The binder covers a patch of the LytTr DNA-binding domain-containing protein from Bacillaceae made up of a beta strand, neighbouring helix residues and the tail of the chain. Much of this surface is hydrophobic, with backbone groups available for hydrogen bonding.

Target sequence: MPVPYEEVMFLEAHNRKTWVQSERGTGTHKFTLSEVEFHLPEEMFLRCHRSYIINVNYIVEIQPDSHSTFLLVMKDGTKIPVSQTYASQFRRILSF

Starting binder, a nanobody: QVQLVESGGGLVQAGGSLRLSCAASGRTDSILSMGWFRQAPGKERDIVAAIHWELGFLYYADSVKGRFTISRDNAKNTVYLQMNSLKPEDTAVYYCNAKVTGPNPDDQEDSWGQGTQVTVSS

The two are predicted to dock like this:
């Protein structure tokens, strides 16, 4: 059953699959994160790591990590890294 | 365009608490986030905590996590910093900050309060 974008919390590249974590549970997607990224609403989803795309509406807290990197605490308690490659853009876009 | 008025600083013993307030006025529809920075003598101004206006997410510096709480008045453009378990190393001038949209839509600008001194004695 398809999941509305609004219910998707994040996508993860893991074990050669693209996992979709949503309020309805965990699913898979046939496309890579790089491929999926082009189809996601830009105002809602941000790439934060080579292995993660997150929905900004599900971030509850941003924590410093190390060397100007961050951890995102999602509504379900999952902590998702923002890697150094993405950190500056992420901070700018989210105004913190 | 956005004016910030701070209050609540003072002198307190280690282990004590203070609550800072910052009220925003003017073009408050331009506010993207509000938060608190602090600057101790001889140091740069560092972020302490922030709250994103539309999305609601929070940010805390590691040094204050679990001791300080940022919150927002639901009906007004006011943020608070509840500072508990204060330590002498928290001694600094605390500045309210708002990140706002500038005249150029690609640029964010900082608006700053006047600063309020917090001094924590041993």
């Amino acid at each position: 059953m398809p999941v509305p974008y609004e219910e998707v919390m994040f996508l993860e590249a893991h074990n050669r699959k693209t996992w979709v974590q949503s309020e309805r549970g965990t699913g898979t997607h046939k496309f890579t994160l790089s491929e999926v990224e082009f189809h996601l609403p830009e105002e809602m989803f941000l790439r934060c790591h080579r292995s993660y795309i997150i929905n900004v509406n599900y971030i509850v807290e941003i924590q410093p990590d190390s060397h100007s990197t961050f951890l995102l605490v999602m509504k379900d308690g999952t902590k998702i890294p923002v890697s150094q490659t993405y950190a500056s853009q992420f901070r700018r876009i989210l105004s913190f | 365009q956005v004016q910030l008025v701070e209050s609540g600083g003072g002198l307190v013993q280690a282990g004590g608490s203070l609550r800072l307030s910052c009220a925003a006025s003017g073009r408050t529809d331009s506010i993207l986030s509000m938060g608190w920075f602090r600057q101790a003598p001889g140091k740069e101004r560092d972020i302490v905590a922030a709250i994103h206006w539309e999305l609601g997410f929070l940010y805390y510096a590691d040094s204050v996590k679990g001791r300080f709480t940022i919150s927002r008045d639901n009906a007004k453009n006011t943020v608070y910093l509840q500072m508990n378990s204060l330590k002498p190393e928290d001694t600094a001038v605390y500045y309210c900050n708002a990140k706002v949209t500038g005249p150029n839509p690609d640029d964010q600008e900082d608006s700053w309060g006047q600063g309020t001194q917090v001094t924590v004695s041993s």

Residues are numbered sequentially along each chain, without an antibody scheme. All structures here are computed, and every statement about binding is a prediction drawn from a modelled interface, with nothing measured.

At the start, the binder's CDR2 loop lies along the target strand around Val60 and Ile62, while CDR1 and CDR3 meet at target Ser95. Every edit is to the binder, and each variant is compared with the parent, the best design so far.

The first edit is serine 33 to aspartate, in CDR1, where the serine hydrogen-bonds to the backbone of target Ser95. My guess from the model is that this greatly weakens binding. The variant finds no reliable placement. Aspartate cannot donate a hydrogen bond as a hydroxyl can, and its charge may be unwelcome so near the target's C-terminus.

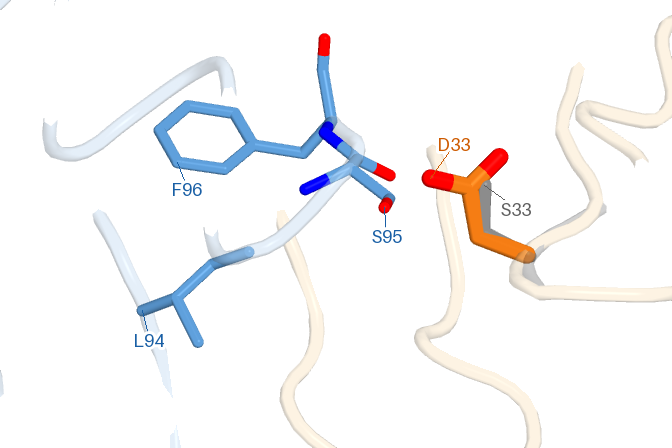
Serine 33 to aspartate, overlaid on the parent's pose by target Leu94, Ser95 and Phe96, with the old side chain gray, the new one orange and the target blue. The close-ups each come from a single predicted structure, whose polar contacts are dashed; only those that persist from model to model count as bonds in the text.

Next door is leucine 32 to alanine; the leucine rests against target Ser95. Against the parent, this edit is predicted to leave a much poorer binder. The complex is too uncertain to read contacts from, but a methyl group probably lacks the reach to cover the target's tail.

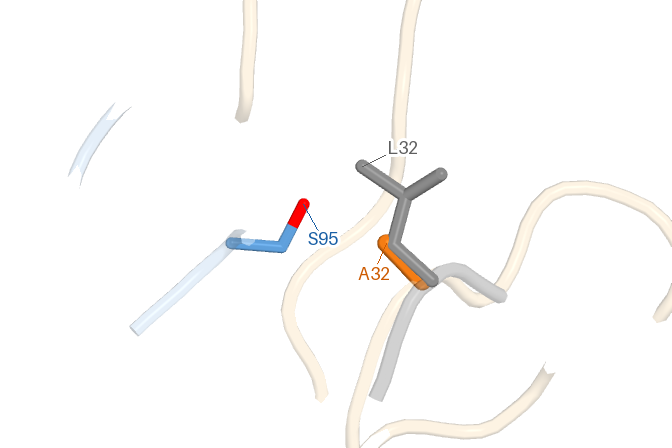
Leucine 32 to alanine beside target Ser95.

Methionine 34 to leucine alters a CDR1 residue with no lasting target contact. With this edit in the binder, predicted affinity rises. The leucine also stays off the target, and binder Gln108 stops packing against Ser95, so the contacts do not explain the gain. This position usually faces the nanobody core, where leucine may support the loop better. The variant becomes the parent.

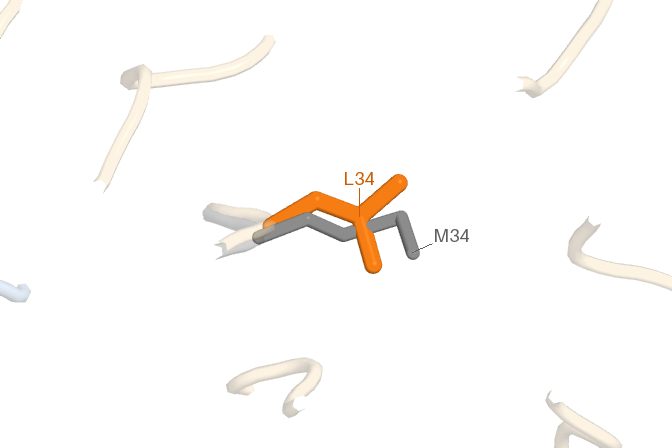
Methionine 34 to leucine, with no target residue near enough to draw.

Two CDR2 edits come together: phenylalanine 57 to histidine and leucine 58 to aspartate. The phenylalanine sits among target Ile59, Val60, Ile62 and Leu94, and the leucine's backbone hydrogen-bonds to the backbones of Val60 and Ile62. The modelled grip loosens sharply, and no trustworthy pose emerges. A polar ring seems ill suited to that greasy pocket, and aspartate is a poor strand former; either could be responsible.

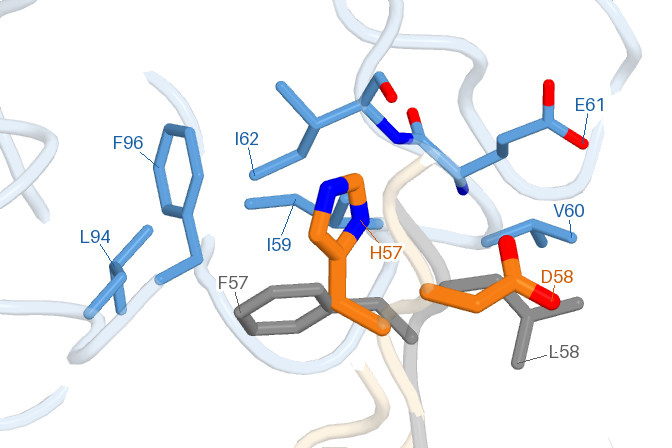
Phenylalanine 57 to histidine and leucine 58 to aspartate, overlaid on the parent's pose along target Ile59 to Ile62, Leu94 and Phe96.

The next variant combines leucine 55 to tryptophan, leucine 58 to methionine and tyrosine 59 to phenylalanine. In the parent, Leu55 touches target Val56, Leu58 pairs with the strand, and Tyr59 lies against target Ile62, Pro64, Phe70 and Phe96. Swap these in and the binder is expected to end up weaker. All those contacts survive, and the tryptophan even reaches Leu94. The cause is unclear, but extra hydrophobic contact evidently does not guarantee a gain.

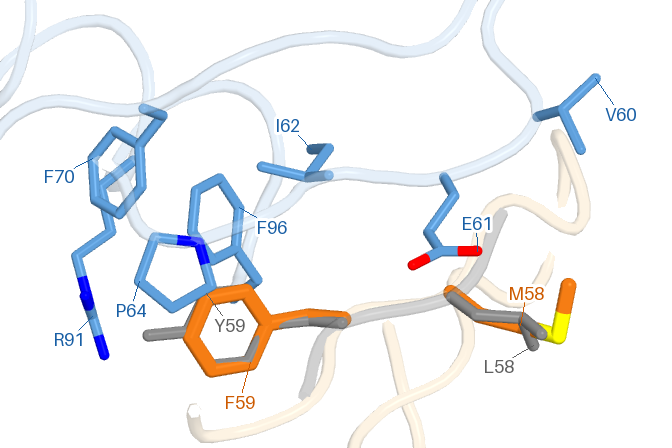
Tyrosine 59 to phenylalanine and leucine 58 to methionine near target Val60, Ile62, Pro64, Phe70 and Phe96.

Leucine 32 to asparagine is paired with glutamine 108 to serine, in CDR3. The leucine only grazes target Ser95 in this parent, while the glutamine hydrogen-bonds to Ser95 and the backbone of Arg92. When introduced, the pair is predicted to impair binding. The asparagine still grazes Ser95, but the serine makes no steady contact. It is probably too short to reach, though its share of the loss is not isolated.

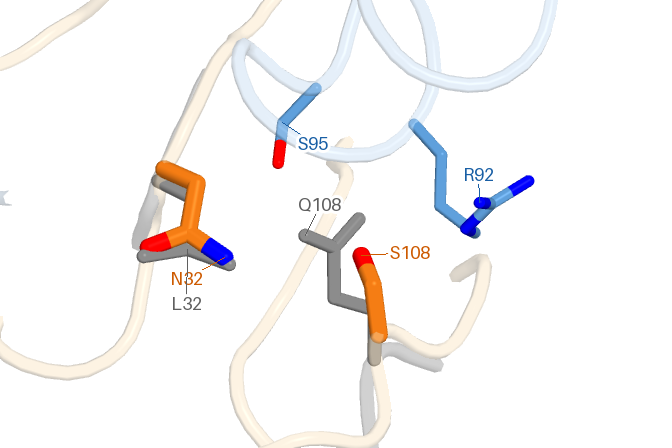
Glutamine 108 to serine and leucine 32 to asparagine near target Arg92 and Ser95.

Back in CDR2 come histidine 52 to phenylalanine and leucine 55 to alanine. The histidine brushes target Leu94 and Ser95, and the leucine leans on Val56. I expect from the model that binding becomes far weaker. No dependable pose is found. Phenylalanine may crowd the target's tail, alanine may uncover Val56, or both.

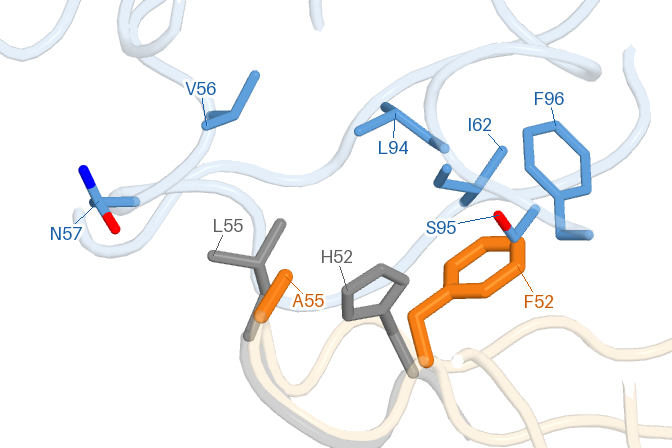
Histidine 52 to phenylalanine and leucine 55 to alanine, overlaid on the parent's pose near target Val56, Leu94 and Ser95.

Glutamine 108 to glutamate changes the amide that bonds to target Ser95 and the Arg92 backbone. Relative to the parent, the predicted result is a far poorer binder, with no settled placement. Glutamate keeps the shape but cannot donate to a backbone carbonyl, and this parent may have nothing to offset that loss or the added charge.

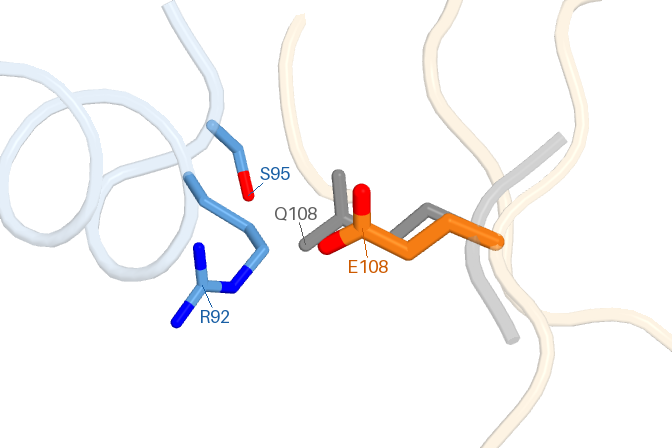
Glutamine 108 to glutamate, overlaid on the parent's pose by target Arg92 and Ser95.

Leucine 32 to phenylalanine puts a ring where the leucine lightly touches target Ser95. With it in place, computed affinity falls steeply. The model cannot place the binder with confidence. Since alanine also fares badly, shape probably matters here, and a broad, rigid ring may fit poorly.

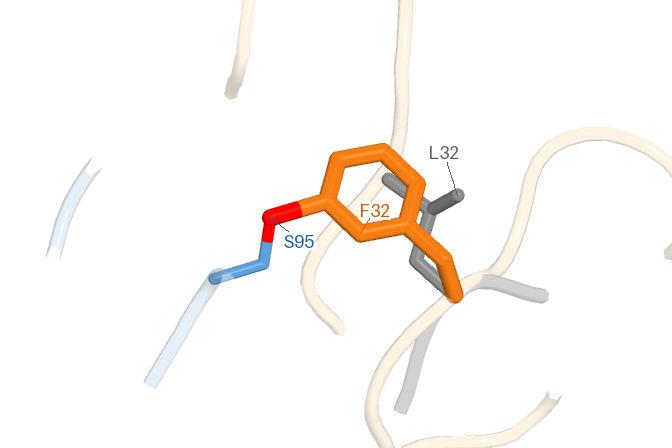
Leucine 32 to phenylalanine beside target Ser95.

Serine 33 to aspartate returns, now with lysine 99 to glutamine in CDR3. The serine bonds to the target's Ser95 backbone, and the lysine lies against Ser95 and Phe96. The variant's predicted hold slackens greatly, again without a credible pose. Aspartate alone did as much earlier, so this says little about the glutamine.

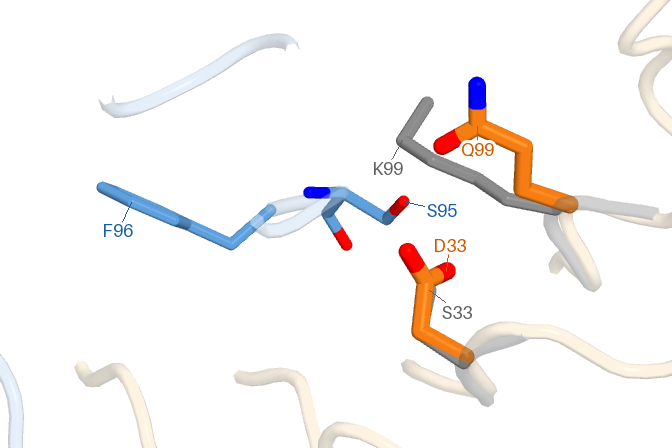
Lysine 99 to glutamine and serine 33 to aspartate, overlaid on the parent's pose by target Ser95 and Phe96.

Leucine 58 to alanine is tried with glutamine 108 to glutamate, changing both the residue paired with target Val60 and Ile62 and the one bonded to Arg92 and Ser95. Swap in both and the modelled binder ends up much weaker. Its placement is uncertain. The glutamate is already costly in this parent, so alanine's effect cannot be separated.

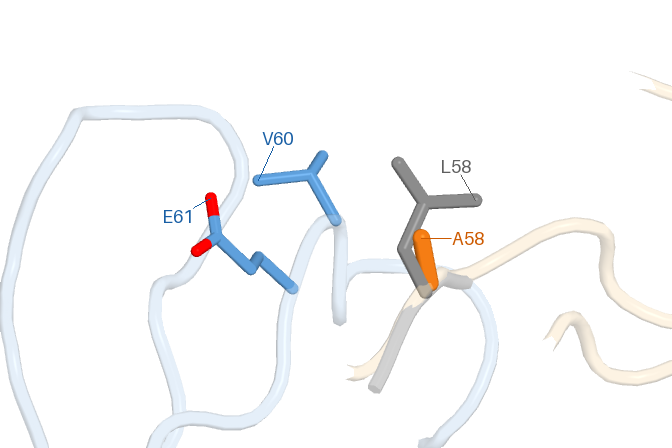
Leucine 58 to alanine near target Val60 and Glu61.

Two CDR1 edits follow, aspartate 29 to serine and serine 33 to threonine. The aspartate has no steady target contact, and the serine bonds to the target's Ser95 backbone. Together they are predicted to improve binding. Threonine keeps the hydrogen bond and adds packing on Ser95, and binder Leu32 and Gln108 now press on that residue too. The extra methyl plausibly snugs up this corner, though Ser29, still away from the target, may contribute. Both edits pass into the new parent.

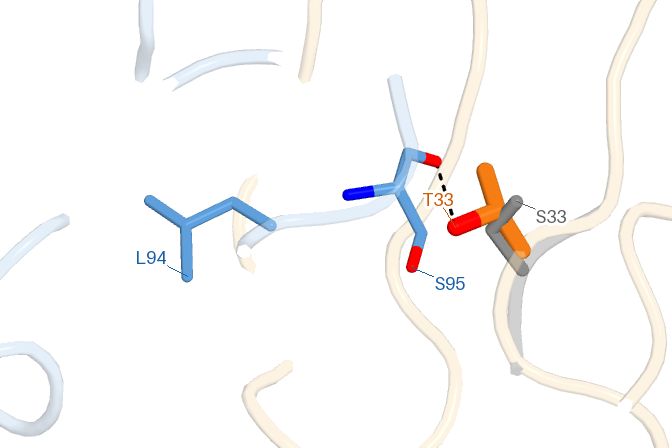
Serine 33 to threonine by target Leu94 and Ser95.

Threonine 33 to serine comes with histidine 52 to tryptophan. The threonine bonds to and packs against target Ser95, and the histidine just reaches Leu94. My reading of the prediction is that binding weakens drastically. No convincing pose remains. Serine allowed a defined complex in earlier parents, so suspicion falls mainly on tryptophan, the second larger ring at 52 to accompany a heavy loss.

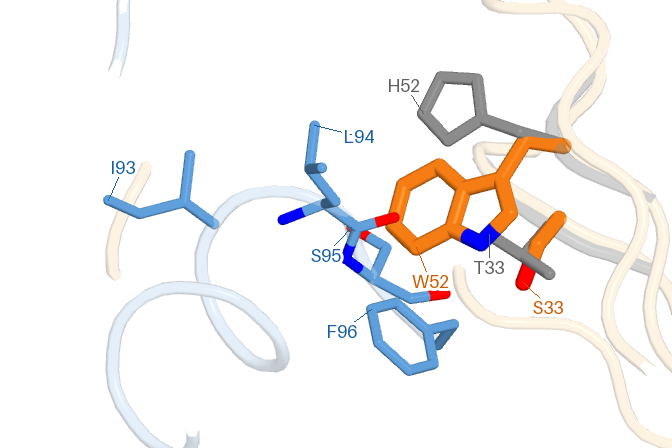
Histidine 52 to tryptophan and threonine 33 to serine, overlaid on the parent's pose along target Ile93 to Phe96.

Leucine 58 to lysine changes the side chain of the residue whose backbone pairs with target Val60 and Ile62. Set against the parent, this is predicted to give a much poorer binder. The pairing persists, and binder His52 gains a hydrogen bond to the Leu94 backbone. However, binder Tyr59 loses Phe70, and Gln108 loses its bond to Arg92. A charged side chain here seems to disturb the wider fit even when the backbone holds.

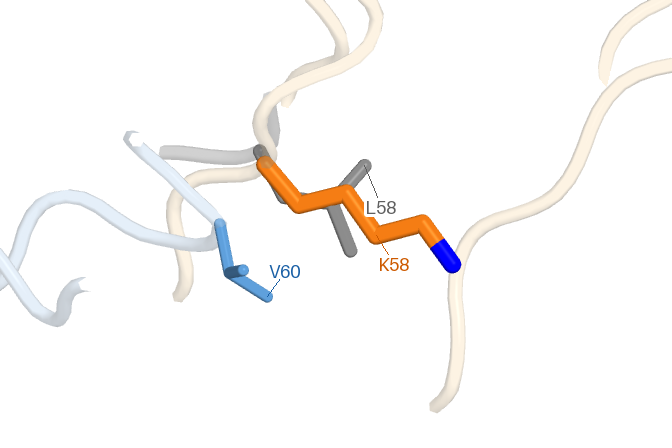
Leucine 58 to lysine beside target Val60.

Phenylalanine 57 to tryptophan enlarges the ring nestled among target Ile59, Val60, Ile62, Leu94 and Phe96. Put this into the binder and predicted affinity drops a long way. The tryptophan bonds to the Val56 backbone and contacts Val56, Ile59, Ile62, Phe90 and Ile93, but leaves Val60, Leu94 and Phe96. Binder Leu32 loses its packing on Ser95, Thr33 its hydrogen bond there, and Tyr59 its contact with Ile62. The larger ring apparently fits only by displacing the rest of the interface.

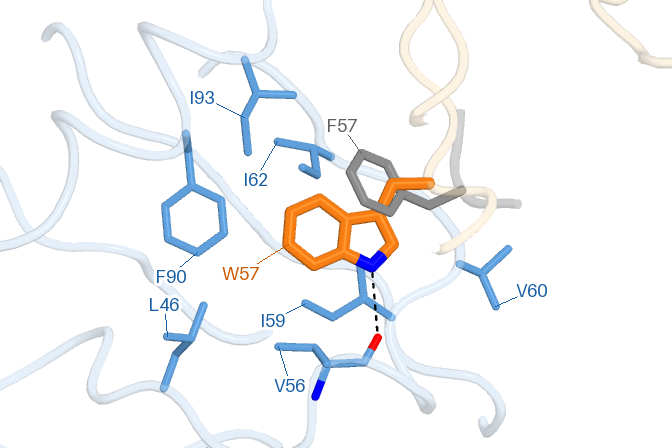
Phenylalanine 57 to tryptophan among target Val56, Ile59, Val60, Ile62, Phe90 and Ile93.

The next variant carries leucine 55 to glycine, leucine 58 to alanine and glutamine 108 to glutamate. The old residues engage target Val56, the strand, and Arg92 and Ser95, respectively. The computed grip loosens severely. The binder adopts a different pose, with Gly55 skimming target Asp76 to Thr78, Ala58 bonding to Thr26, and Glu108 touching His49 and bonding to Ser51 and Tyr52. Changing three contact points at once probably leaves too little to favor the original site.

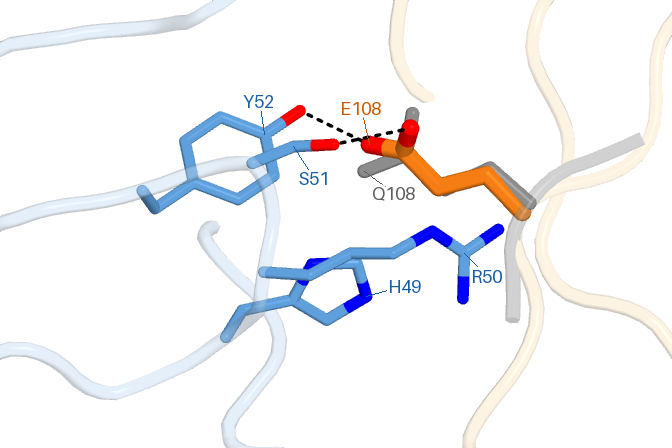
Glutamine 108 to glutamate by target His49, Arg50, Ser51 and Tyr52, with the parent overlaid on the new pose.

Leucine 32 to arginine joins asparagine 104 to glycine and glutamine 108 to glutamate. The leucine packs on target Ser95, the CDR3 asparagine has no steady contact, and the glutamine bonds to the Arg92 backbone and both bonds to and packs on Ser95. Swap in all three and the binder is predicted to end up stronger. Arg32 packs on Ser95, Gly104 stays clear, and Glu108 keeps both Ser95 contacts while giving up the Arg92 bond.

Glutamate alone was very costly in an earlier parent, so context matters. Arginine may balance its charge while supplying a long, flexible stem, and glycine may relax CDR3, but no variant separates these effects. All three edits are carried forward.

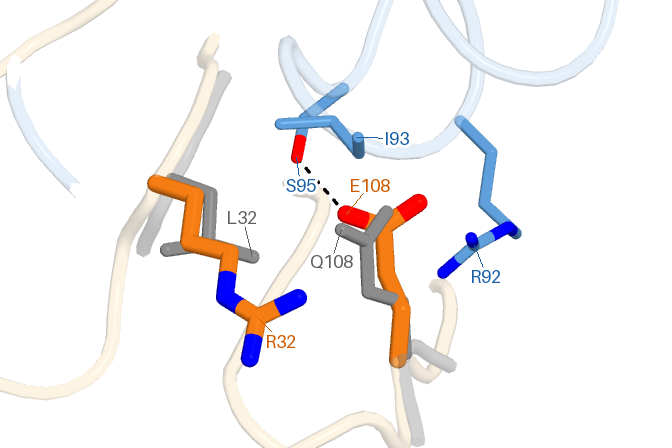
Glutamine 108 to glutamate and leucine 32 to arginine near target Arg92, Ile93 and Ser95.

Leucine 55 to isoleucine is combined with lysine 99 to phenylalanine. The leucine now touches target Val56 and Asn57, and the lysine lies against Ser95. Once introduced, these edits are predicted to impair binding heavily, and the pose becomes unreliable. Isoleucine's branching near the backbone may strain the CDR2 turn, or phenylalanine may crowd the tail and remove a useful positive charge.

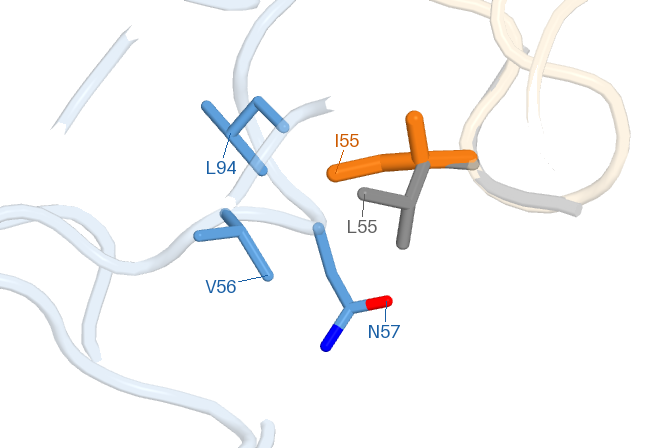
Leucine 55 to isoleucine, overlaid on the parent's pose near target Val56, Asn57 and Leu94.

The best design overall is that last parent, which differs from the start by Ser29, Arg32, Thr33, Leu34, Gly104 and Glu108. It is predicted to bind far better than the starting nanobody, with moderate confidence in its interface.

Final binder: QVQLVESGGGLVQAGGSLRLSCAASGRTSSIRTLGWFRQAPGKERDIVAAIHWELGFLYYADSVKGRFTISRDNAKNTVYLQMNSLKPEDTAVYYCNAKVTGPGPDDEEDSWGQGTQVTVSS

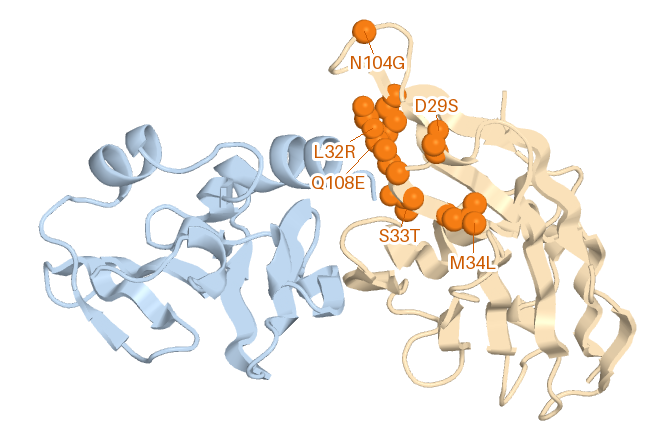
The final complex, with the target pale blue, the binder pale orange and side chains changed from the start as orange spheres.

For this target, the predictions favor keeping the binder's CDR2 as it is. Phe57 fills the hydrophobic pocket of target Ile59, Val60, Ile62, Leu94 and Phe96, where tryptophan appears too large. Leu58 pairs backbone to backbone with the strand and is best left uncharged. Tyr59 covers Ile62, Pro64, Phe70 and Phe96, and Leu55 meets Val56 and Asn57. Alongside, binder framework residues Asp62 and Lys65 contact target Pro64 and Gln63, though neither is varied.

Around target Ser95, the predictions favor a small hydroxyl side chain at binder position 33, a long, non-aromatic one at 32, the original lysine at 99, and a polar side chain long enough to reach from 108. Glutamate there is favored only in the design that also carries Arg32 and Gly104. Leucine at 34 helps without touching the target. The predictions argue against aspartate at 33, alanine or phenylalanine at 32, lysine at 58 and, less certainly, larger rings at 52 or shrinking Leu55.